Scientist: What is the starting design, and how does it sit? The target is a lamprey protein, dual specificity tyrosine-phosphorylation-regulated kinase 2-like, possibly just one domain: MAKELQGRASDERYGVIRVLDTFQFRGHNCLVVELLKRSLKDVVRKGSAGRIYPRRLREYTGAILDFLLYAKGRGVVHADIKPDNILLTADGKVRVNDFGCSFYLKYKTQTVGGTLPYMAPELLLGYRVTCAVDMWALGCTVAELATGKVLFNSQTYKDHLHRCIEMGSETPDDA

The binder is a nanobody, numbered sequentially rather than by an antibody scheme: DVQLVESGGGLVQPGGSLRLSCAASESLYYYPRMAWYRQGPGEQRELVAVILNDRITEYADSVKGRFTISRDNAKNMVYLLMSNLRPEDTAVYYCNRGRDGPWGQGTQVTVSS

Backbone model:
């Protein structure tokens, strides 16, 4: 996925992780990627402020939006936007992570639809995944980076659905 | 919209087990939520089990501890393993993404002594 996006435009501009090389090791397909320093989750959890202030947050949000617009133009849905998957390079630029950060990559195989606290309500109601789910997840991500707290710290499917309904208007019965 | 075909139903004695299968017409990677419903004679269709992605499951109280929902996205399949079946589990079982989605023909489960 990241390599496909990289081949059409400068990945540095659009925040796609740069793939430097590929090879096989012990039967695994491996990627060599640019050095990544830490996730935005780490910045919030390990930083003294416990959050990201508005100017920096606006810069990061803009970079993630540029990635999402680029991905949408390629018909790609990320489906797992969250602070843990937004990484910084050594010089502080944003990269959106689709894969692990190692010398070899284990492919995502049986995972469907992302991480519960960041899931859009239409997915909880059983609608088909579209690019709109990434915008919902970005909203949840920005709120978490701004406050230092997970916006919908949901533990179960029903809990998450109820929390999302409390923010909005009436929704259809999920049964 | 996704088309779903249920199978694996049948006649079983109380205390018995069945495994229902649901084949999907398109990739289940598009549908993080999948569910099983059932409809007994003269009753409304009720939600039995939900799976959200491959790890988050919820069950109706009447089947908790006896039924297990699972999915295999590589095979485009959803499953319902039913154990310790009771006569009140007799119903047509349907799999679906959500209540407002299209319904298949279902698969009949009959539990009788």
């Amino acid at each position: 996925m990241a390599k496909e996006l990289q081949g059409r435009a400068s990945d540095e501009r659009y925040g796609v992780i740069r793939v430097l090389d590929t090879f096989q090791f012990r039967g695994h397909n491996c990627l060599v990627v640019e050095l990544l320093k830490r996730s935005l989750k780490d910045v919030v959890r390990k930083g003294s402020a416990g959050r990201i202030y508005p100017r920096r947050l606006r810069e990061y949000t803009g970079a993630i939006l540029d990635f999402l617009l680029y991905a949408k133009g390629r018909g790609v849905v990320h489906a797992d936007i969250k602070p843990d998957n937004i990484l910084l390079t050594a010089d502080g630029k944003v990269r959106v992570n689709d894969f692990g950060c190692s010398f070899y990559l284990k492919y995502k195989t049986q995972t469907v639809g992302g991480t519960l606290p960041y899931m859009a309500p239409e997915l909880l109601l059983g609608y088909r995944v579209t690019c709109a789910v990434d915008m919902w997840a970005l909203g949840c991500t920005v709120a978490e980076l701004a406050t230092g707290k997970v916006l919908f710290n949901s533990q179960t499917y029903k809990d998450h659905l109820h929390r999302c309904i409390e923010m909005g208007s009436e929704t259809p019965d999920d049964a | 919209d996704v088309q779903l075909v249920e199978s694996g139903g049948g006649l079983v004695q109380p205390g018995g087990s069945l495994r229902l299968s649901c084949a999907a017409s398109e990739s289940l990677y598009y549908y993080p939520r999948m569910a099983w419903y059932r409809q007994g004679p003269g009753e409304q269709r009720e939600l039995v089990a939900v799976i959200l992605n491959d790890r988050i499951t919820e069950y109706a109280d009447s089947v908790k501890g006896r039924f297990t929902i699972s999915r295999d996205n590589a095979k485009n399949m959803v499953y319902l393993l039913m154990s310790n079946l009771r006569p009140e589990d007799t119903a047509v079982y349907y799999c679906n993404r959500g209540r407002d989605g299209p319904w298949g023909q279902g698969t009949q489960v009959t539990v009788s002594s």

Colleague: Its CDR1 lies along target loops around Thr111 and Arg128. CDR2 meets the target's helical Leu124 and Tyr157, and CDR3 reaches Gly126 and Tyr127. All structures and binding outcomes here are computed predictions, not laboratory measurements.

Scientist: Round one is Y30T. The binder's Tyr30, in CDR1, rests on target Arg128 and shares a backbone hydrogen bond with Val129. Predicted gain, loss or wash?

Colleague: A large loss, with no reliable pose. Threonine could make the same backbone bond, so the missing ring probably matters.

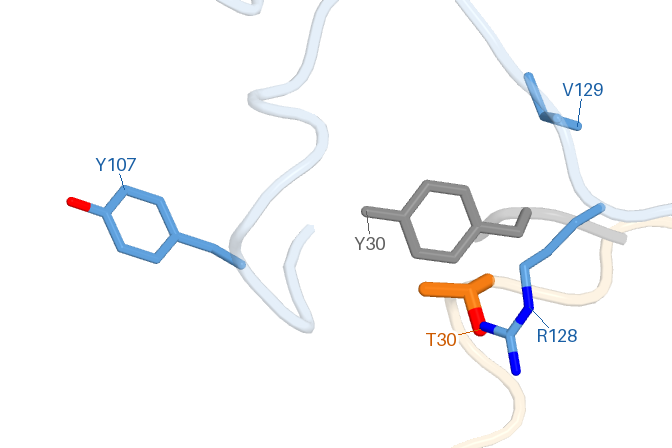
Y30T near target Tyr107, Arg128 and Val129, with the old side chain gray, the new orange and target residues blue. Dashes in these pictures mark polar contacts in a single prediction; the text goes by what most predictions agree on, which may be fewer bonds.

Scientist: Binder Arg33 lies over target Leu125 and Gly126, hydrogen-bonding to Tyr157 and the Leu124 backbone. Any predicted benefit from R33E?

Colleague: None, it's a severe liability, and the model cannot place the binder confidently. Glutamate cannot donate hydrogen bonds and may be repelled by the target's nearby Asp174.

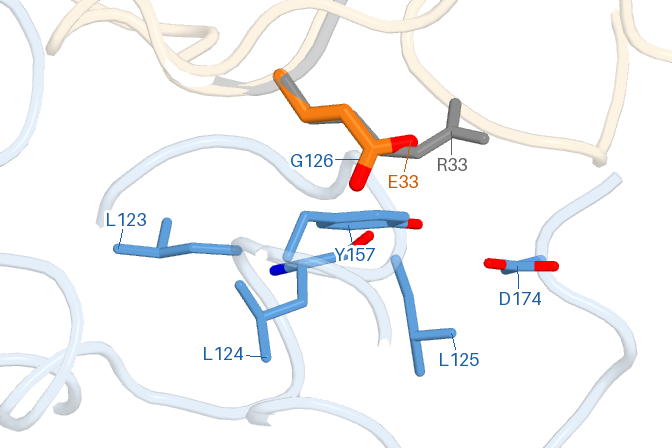
R33E overlaid on the earlier pose, near target Leu124, Tyr157 and Asp174.

Scientist: Asp100, in CDR3, touches and hydrogen-bonds to target Tyr127. Would D100E loosen the modelled grip?

Colleague: Yes, it would. Glutamate only grazes Tyr127. The charge is unchanged, so the extra carbon probably spoils the bond's geometry.

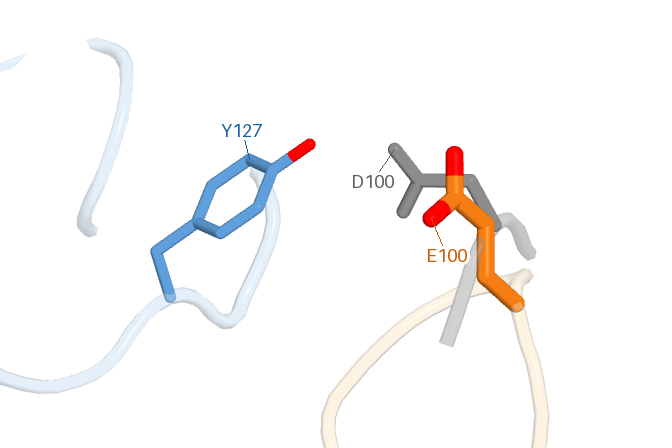
D100E beside target Tyr127.

Scientist: Next is P32M+D54Y+R97S. Binder Pro32 sits against target Val112, Leu123 and Val129, Asp54 brushes Thr111, and Arg97 lies on Gly126, bonding to its backbone. A predicted gain or loss?

Colleague: A heavy loss, without a dependable pose. Three simultaneous changes leave the blame unassigned.

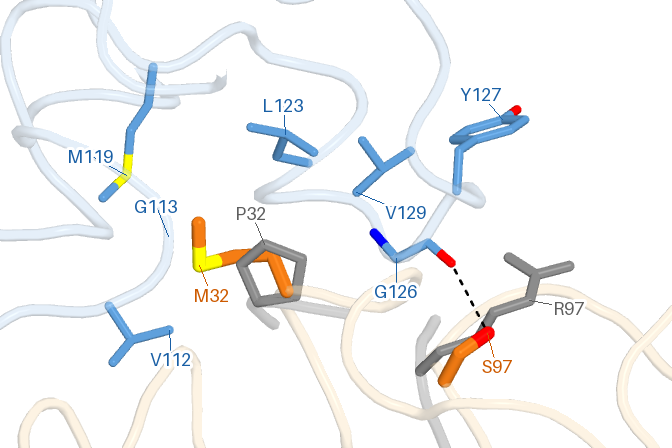
P32M+R97S near target Val112, Leu123 and Gly126.

Scientist: Gly98, in CDR3, just skims target Leu125. Choose a predicted label for G98T: beneficial, detrimental or neutral.

Colleague: Detrimental. Threonine reaches target Gly126, but binder Arg97 stops packing there and Asp100 loses its bond to Tyr127. The branched side chain may displace its neighbours.

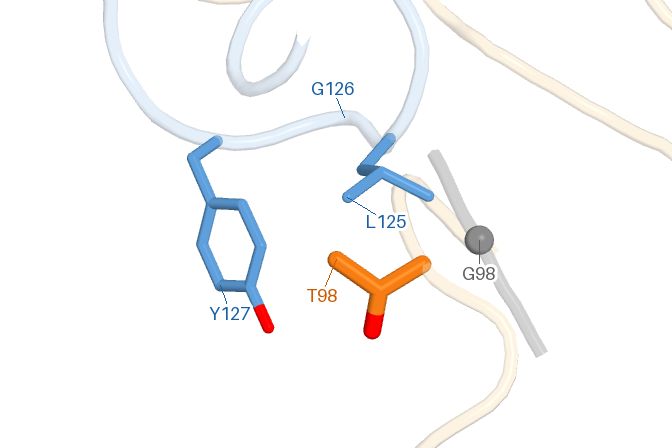
G98T near target Leu125, Gly126 and Tyr127.

Scientist: Tyr29, in CDR1, leans on target Thr109 and Thr111. Would the model prefer Y29F to the current lead, still our starting design?

Colleague: No, neither is favored. Phenylalanine keeps both contacts and adds target Phe103, suggesting the hydroxyl is dispensable.

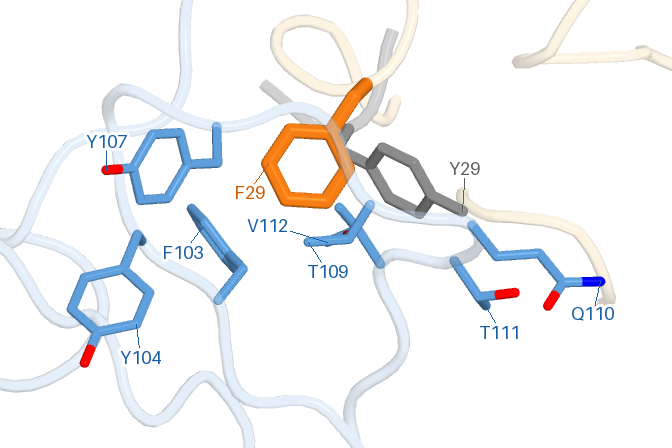
Y29F near target Phe103, Thr109 and Thr111.

Scientist: Y29F+R33S+R99K combines that swap with changes to binder Arg33, over target Leu124 to Gly126, and Arg99, which grazes Asp173 and Asp174. Gain, loss or wash in the prediction?

Colleague: A large loss, and the placement becomes uncertain. Y29F alone is harmless, and R33E makes the loss of Arg33 suspect, but R99K could contribute.

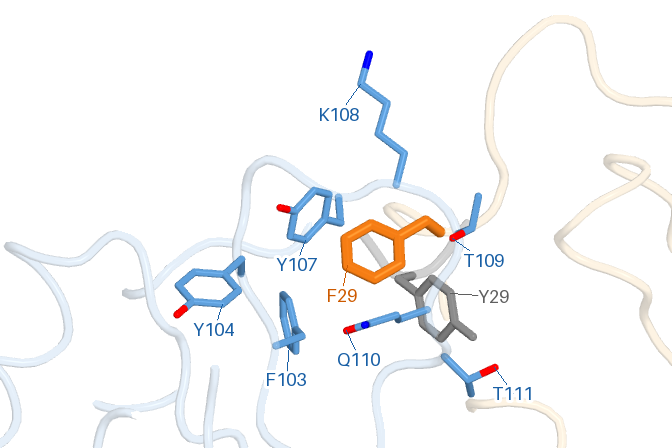
Y29F from the combined variant, near target Phe103, Thr109 and Thr111.

Scientist: Binder Tyr31 lies against target Tyr127 and Arg128. Does Y31M bring any computed benefit?

Colleague: None, it's a major liability, leaving no trustworthy pose. Flexible methionine probably cannot replace a flat ring against those side chains.

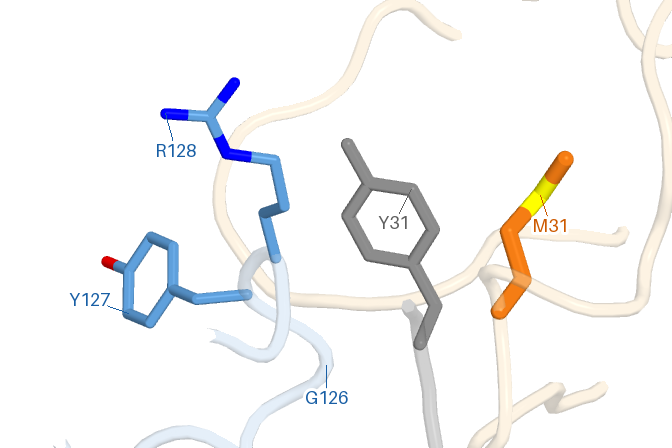
Y31M near target Tyr127 and Arg128.

Scientist: R97E alters the CDR3 arginine that covers target Gly126 and bonds to its backbone. Would the predicted hold weaken?

Colleague: Yes, sharply, and no convincing pose emerges. Glutamate is shorter and cannot donate a hydrogen bond to a backbone carbonyl, which may explain it.

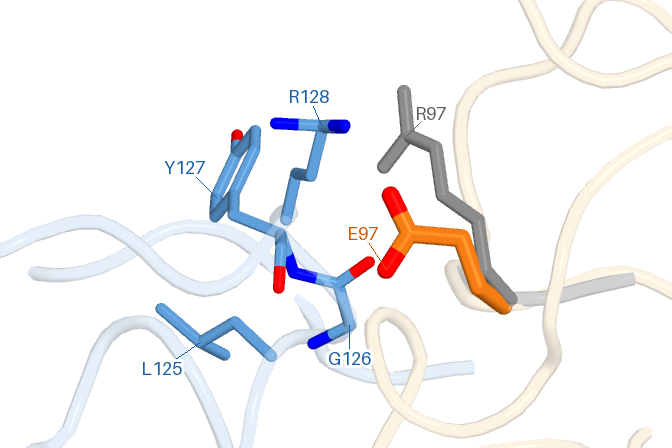
R97E overlaid on the earlier pose, near target Gly126 and Tyr127.

Scientist: Now P32M+L52I+G98N. Binder Pro32 contacts target Val112, Leu123 and Val129, Leu52 contacts Met119, Leu124 and Tyr157, and Gly98 skims Leu125. Would you expect a gain or a loss?

Colleague: A large predicted gain, making this the current lead. Met32 reaches target Met119 alongside Val112 and Leu123, Ile52 keeps only Tyr157, and Asn98 hydrogen-bonds to the Leu125 backbone. Binder Tyr30 gains packing on Lys108 and Val129, while Arg33 gives up its bonds to Leu124 and Tyr157. Better hydrophobic filling and the new bond are plausible causes, but no single change can claim the credit.

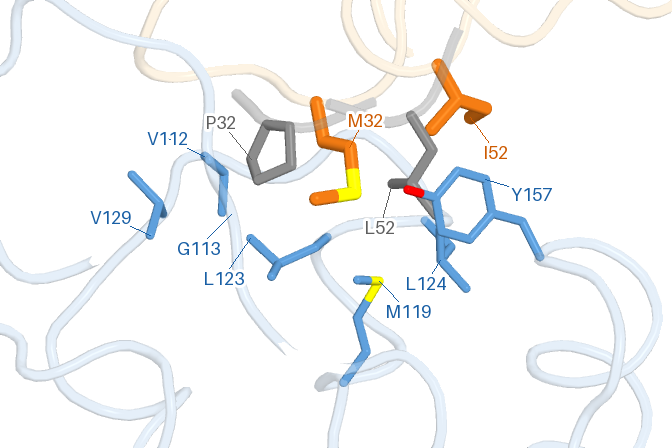
P32M+L52I near target Val112, Met119, Leu123 and Tyr157.

Scientist: The new Met32 nestles among target Val112, Met119 and Leu123. Is M32F predicted to be beneficial, detrimental or neutral?

Colleague: Detrimental. The ring adds target Leu124 and Tyr157, but binder Asn53 loses a hydrogen bond to the Val112 backbone. Rigid bulk may push CDR2 aside, outweighing the added contact.

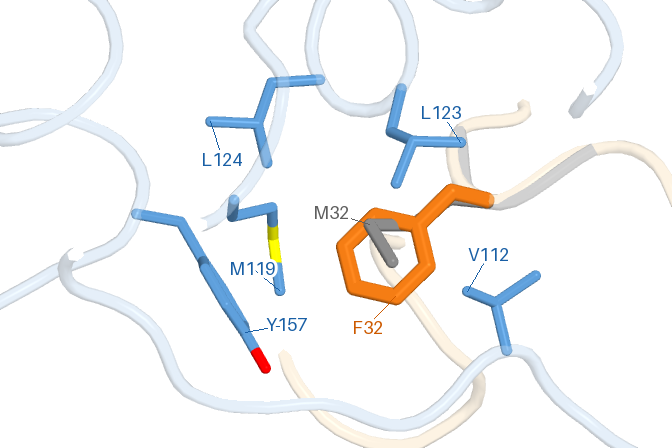
M32F among target Val112, Met119, Leu123, Leu124 and Tyr157.

Scientist: Binder Tyr31 still rests on target Tyr127 and Arg128. Would Y31R be preferred over the current lead?

Colleague: No, the lead is predicted to bind far better, and the variant has no settled pose. It loses the ring and puts positive charge beside Arg128, both probably unwelcome.

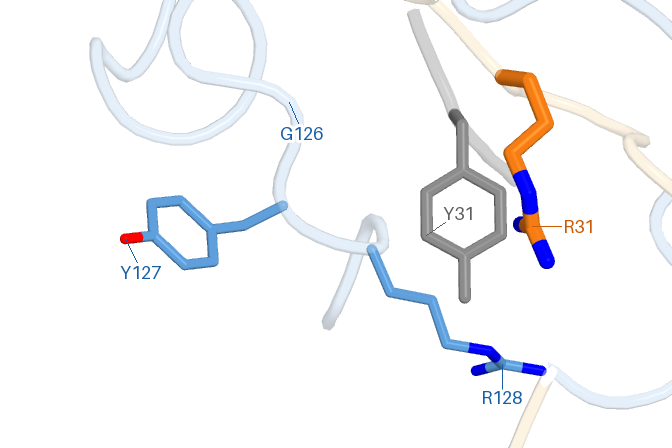
Y31R overlaid on the earlier pose, near target Tyr127 and Arg128.

Scientist: In this lead, Tyr29 spans target Lys108 through Thr111. Quick check on Y29D: modelled gain, loss or wash?

Colleague: A large loss. Aspartate hydrogen-bonds to the backbone of target Thr109, Gln110 and Thr111, but packs less broadly, and binder Tyr30 loses its bond to the Lys106 backbone. The new bonds apparently cannot repay the lost aromatic surface and the cost of shielding a charge from water.

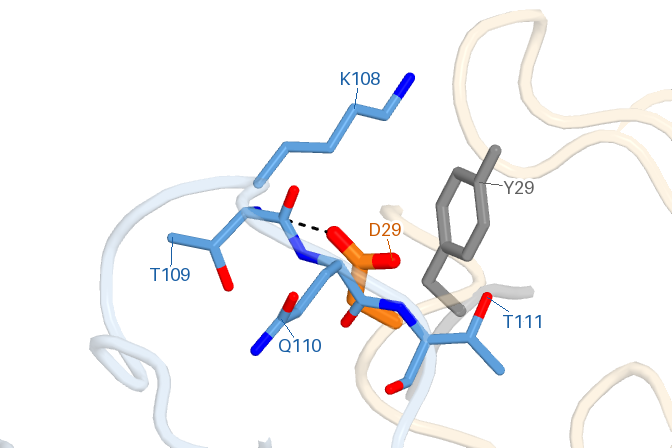
Y29D along target Lys108 to Thr111.

Scientist: Y29W replaces the same tyrosine on that stretch. Any expected benefit?

Colleague: No benefit, no harm, so the lead stays. Tryptophan covers the same residues, suggesting this spot accepts aromatic rings of different sizes.

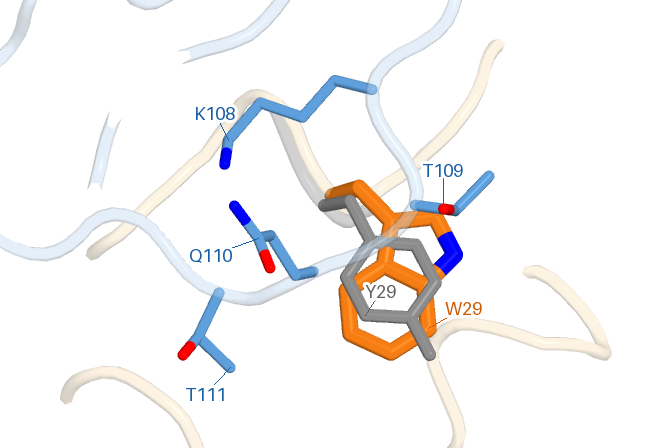
Y29W along target Lys108 to Thr111.

Scientist: Would Y31L, replacing the binder ring against target Tyr127 and Arg128, cost grip in the model?

Colleague: Yes, a great deal, and the pose is unreliable. With methionine, arginine and leucine all failing, neither greasiness nor length seems to substitute for tyrosine.

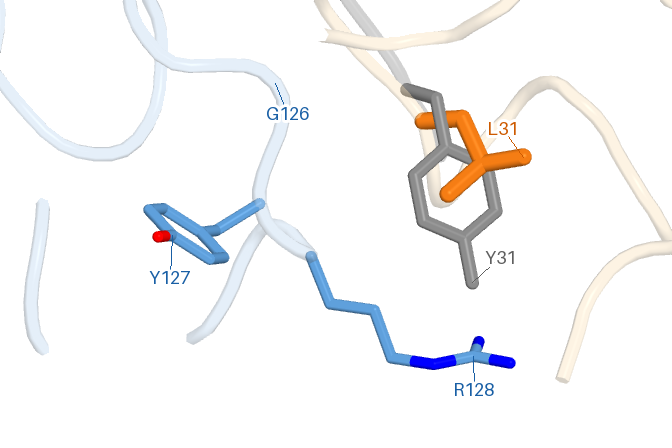
Y31L near target Tyr127 and Arg128.

Scientist: Binder Tyr30 now touches target Lys108, Arg128 and Val129, and bonds to the backbones of Leu105, Lys106 and Val129. Is Y30H a predicted gain or loss?

Colleague: A large loss. Histidine keeps the Val129 backbone bond and hydrogen-bonds to Arg128, but no longer reaches Leu105, Lys106 or Lys108. Binder Asn53 also loses its Val112 bond. Like threonine, histidine seems too short to bridge the two target loops.

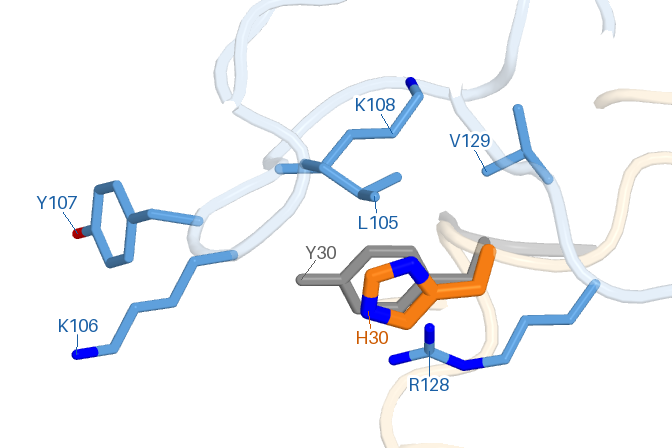
Y30H near target Leu105, Lys106, Arg128 and Val129.

Scientist: Arg55, in CDR2, has no lasting target contact. Which predicted label fits R55E: beneficial, detrimental or neutral?

Colleague: Beneficial, and it becomes the current lead. Glutamate has no stable contact either, though binder Met32 now touches target Tyr157. The contacts don't really explain the gain.

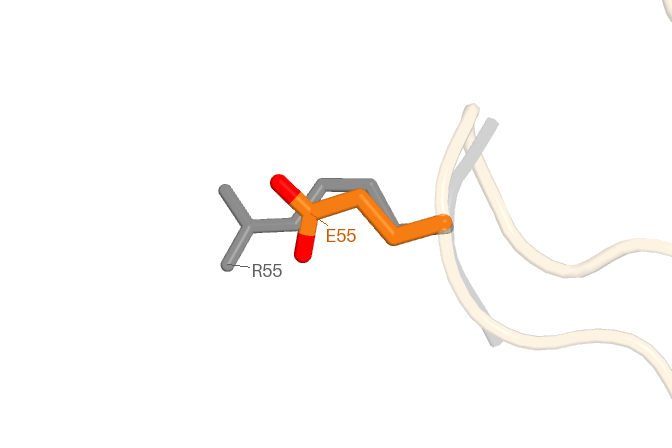
R55E, with no target residue close enough to draw.

Scientist: Nearby Thr57 also makes no consistent target contact. Would T57V be preferred over the current lead?

Colleague: Yes, it is predicted to bind better and is carried forward. Valine only brushes target Tyr157, but binder Arg33 and Ile52 now pack against Leu124, and Glu55 replaces Ile56 against Tyr157. The effect may be an indirect resettling of CDR2.

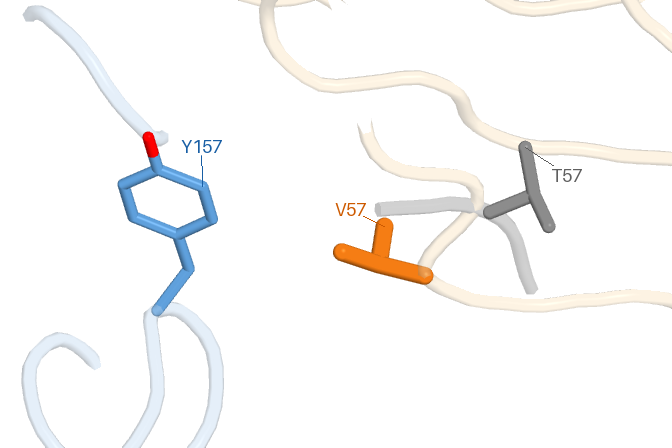
T57V near target Tyr157, with the old binder overlaid on the new pose.

Scientist: Which design comes out best overall?

Colleague: The one carrying P32M+L52I+R55E+T57V+G98N, with a confidently modelled interface and far better predicted binding than the start: DVQLVESGGGLVQPGGSLRLSCAASESLYYYMRMAWYRQGPGEQRELVAVIINDEIVEYADSVKGRFTISRDNAKNMVYLLMSNLRPEDTAVYYCNRNRDGPWGQGTQVTVSS

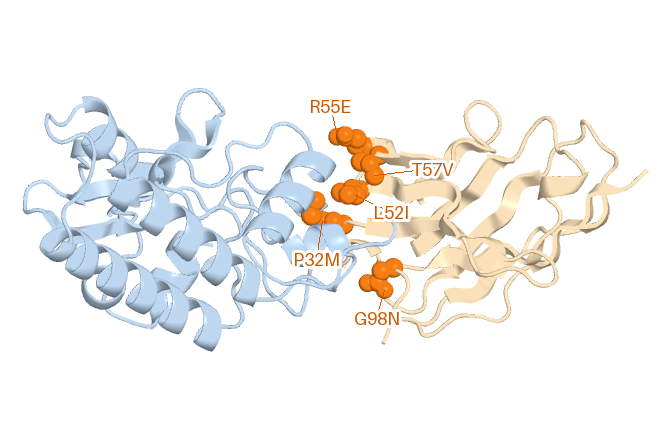
The final complex, target pale blue and binder pale orange, with changed side chains as orange spheres.

Scientist: So what does this target want from a binder?

Colleague: The predictions favor an aromatic CDR1: any of the three tested rings at 29 along target Lys108 to Thr111, tyrosine at 30 bridging Leu105 and Val129, and tyrosine at 31 against Tyr127 and Arg128. At binder position 32, flexible methionine suits the hydrophobic patch of Val112, Met119 and Leu123 better than phenylalanine.

They also favor keeping the binder's Arg33 and Arg97 over target Gly126, and short Asp100 bonded to Tyr127. In the best design, binder Arg33 and Arg99 form salt bridges with Asp174, and Glu26 with Arg128. Ile52 and Asn98 fit, though neither is tested alone, while Glu55 and Val57 help near the edge, perhaps indirectly.

The predictions argue against removing or shrinking the CDR1 rings, placing acids at 29, 33 or 97, and adding contacts that cost neighbouring hydrogen bonds, as with Phe32 and Thr98.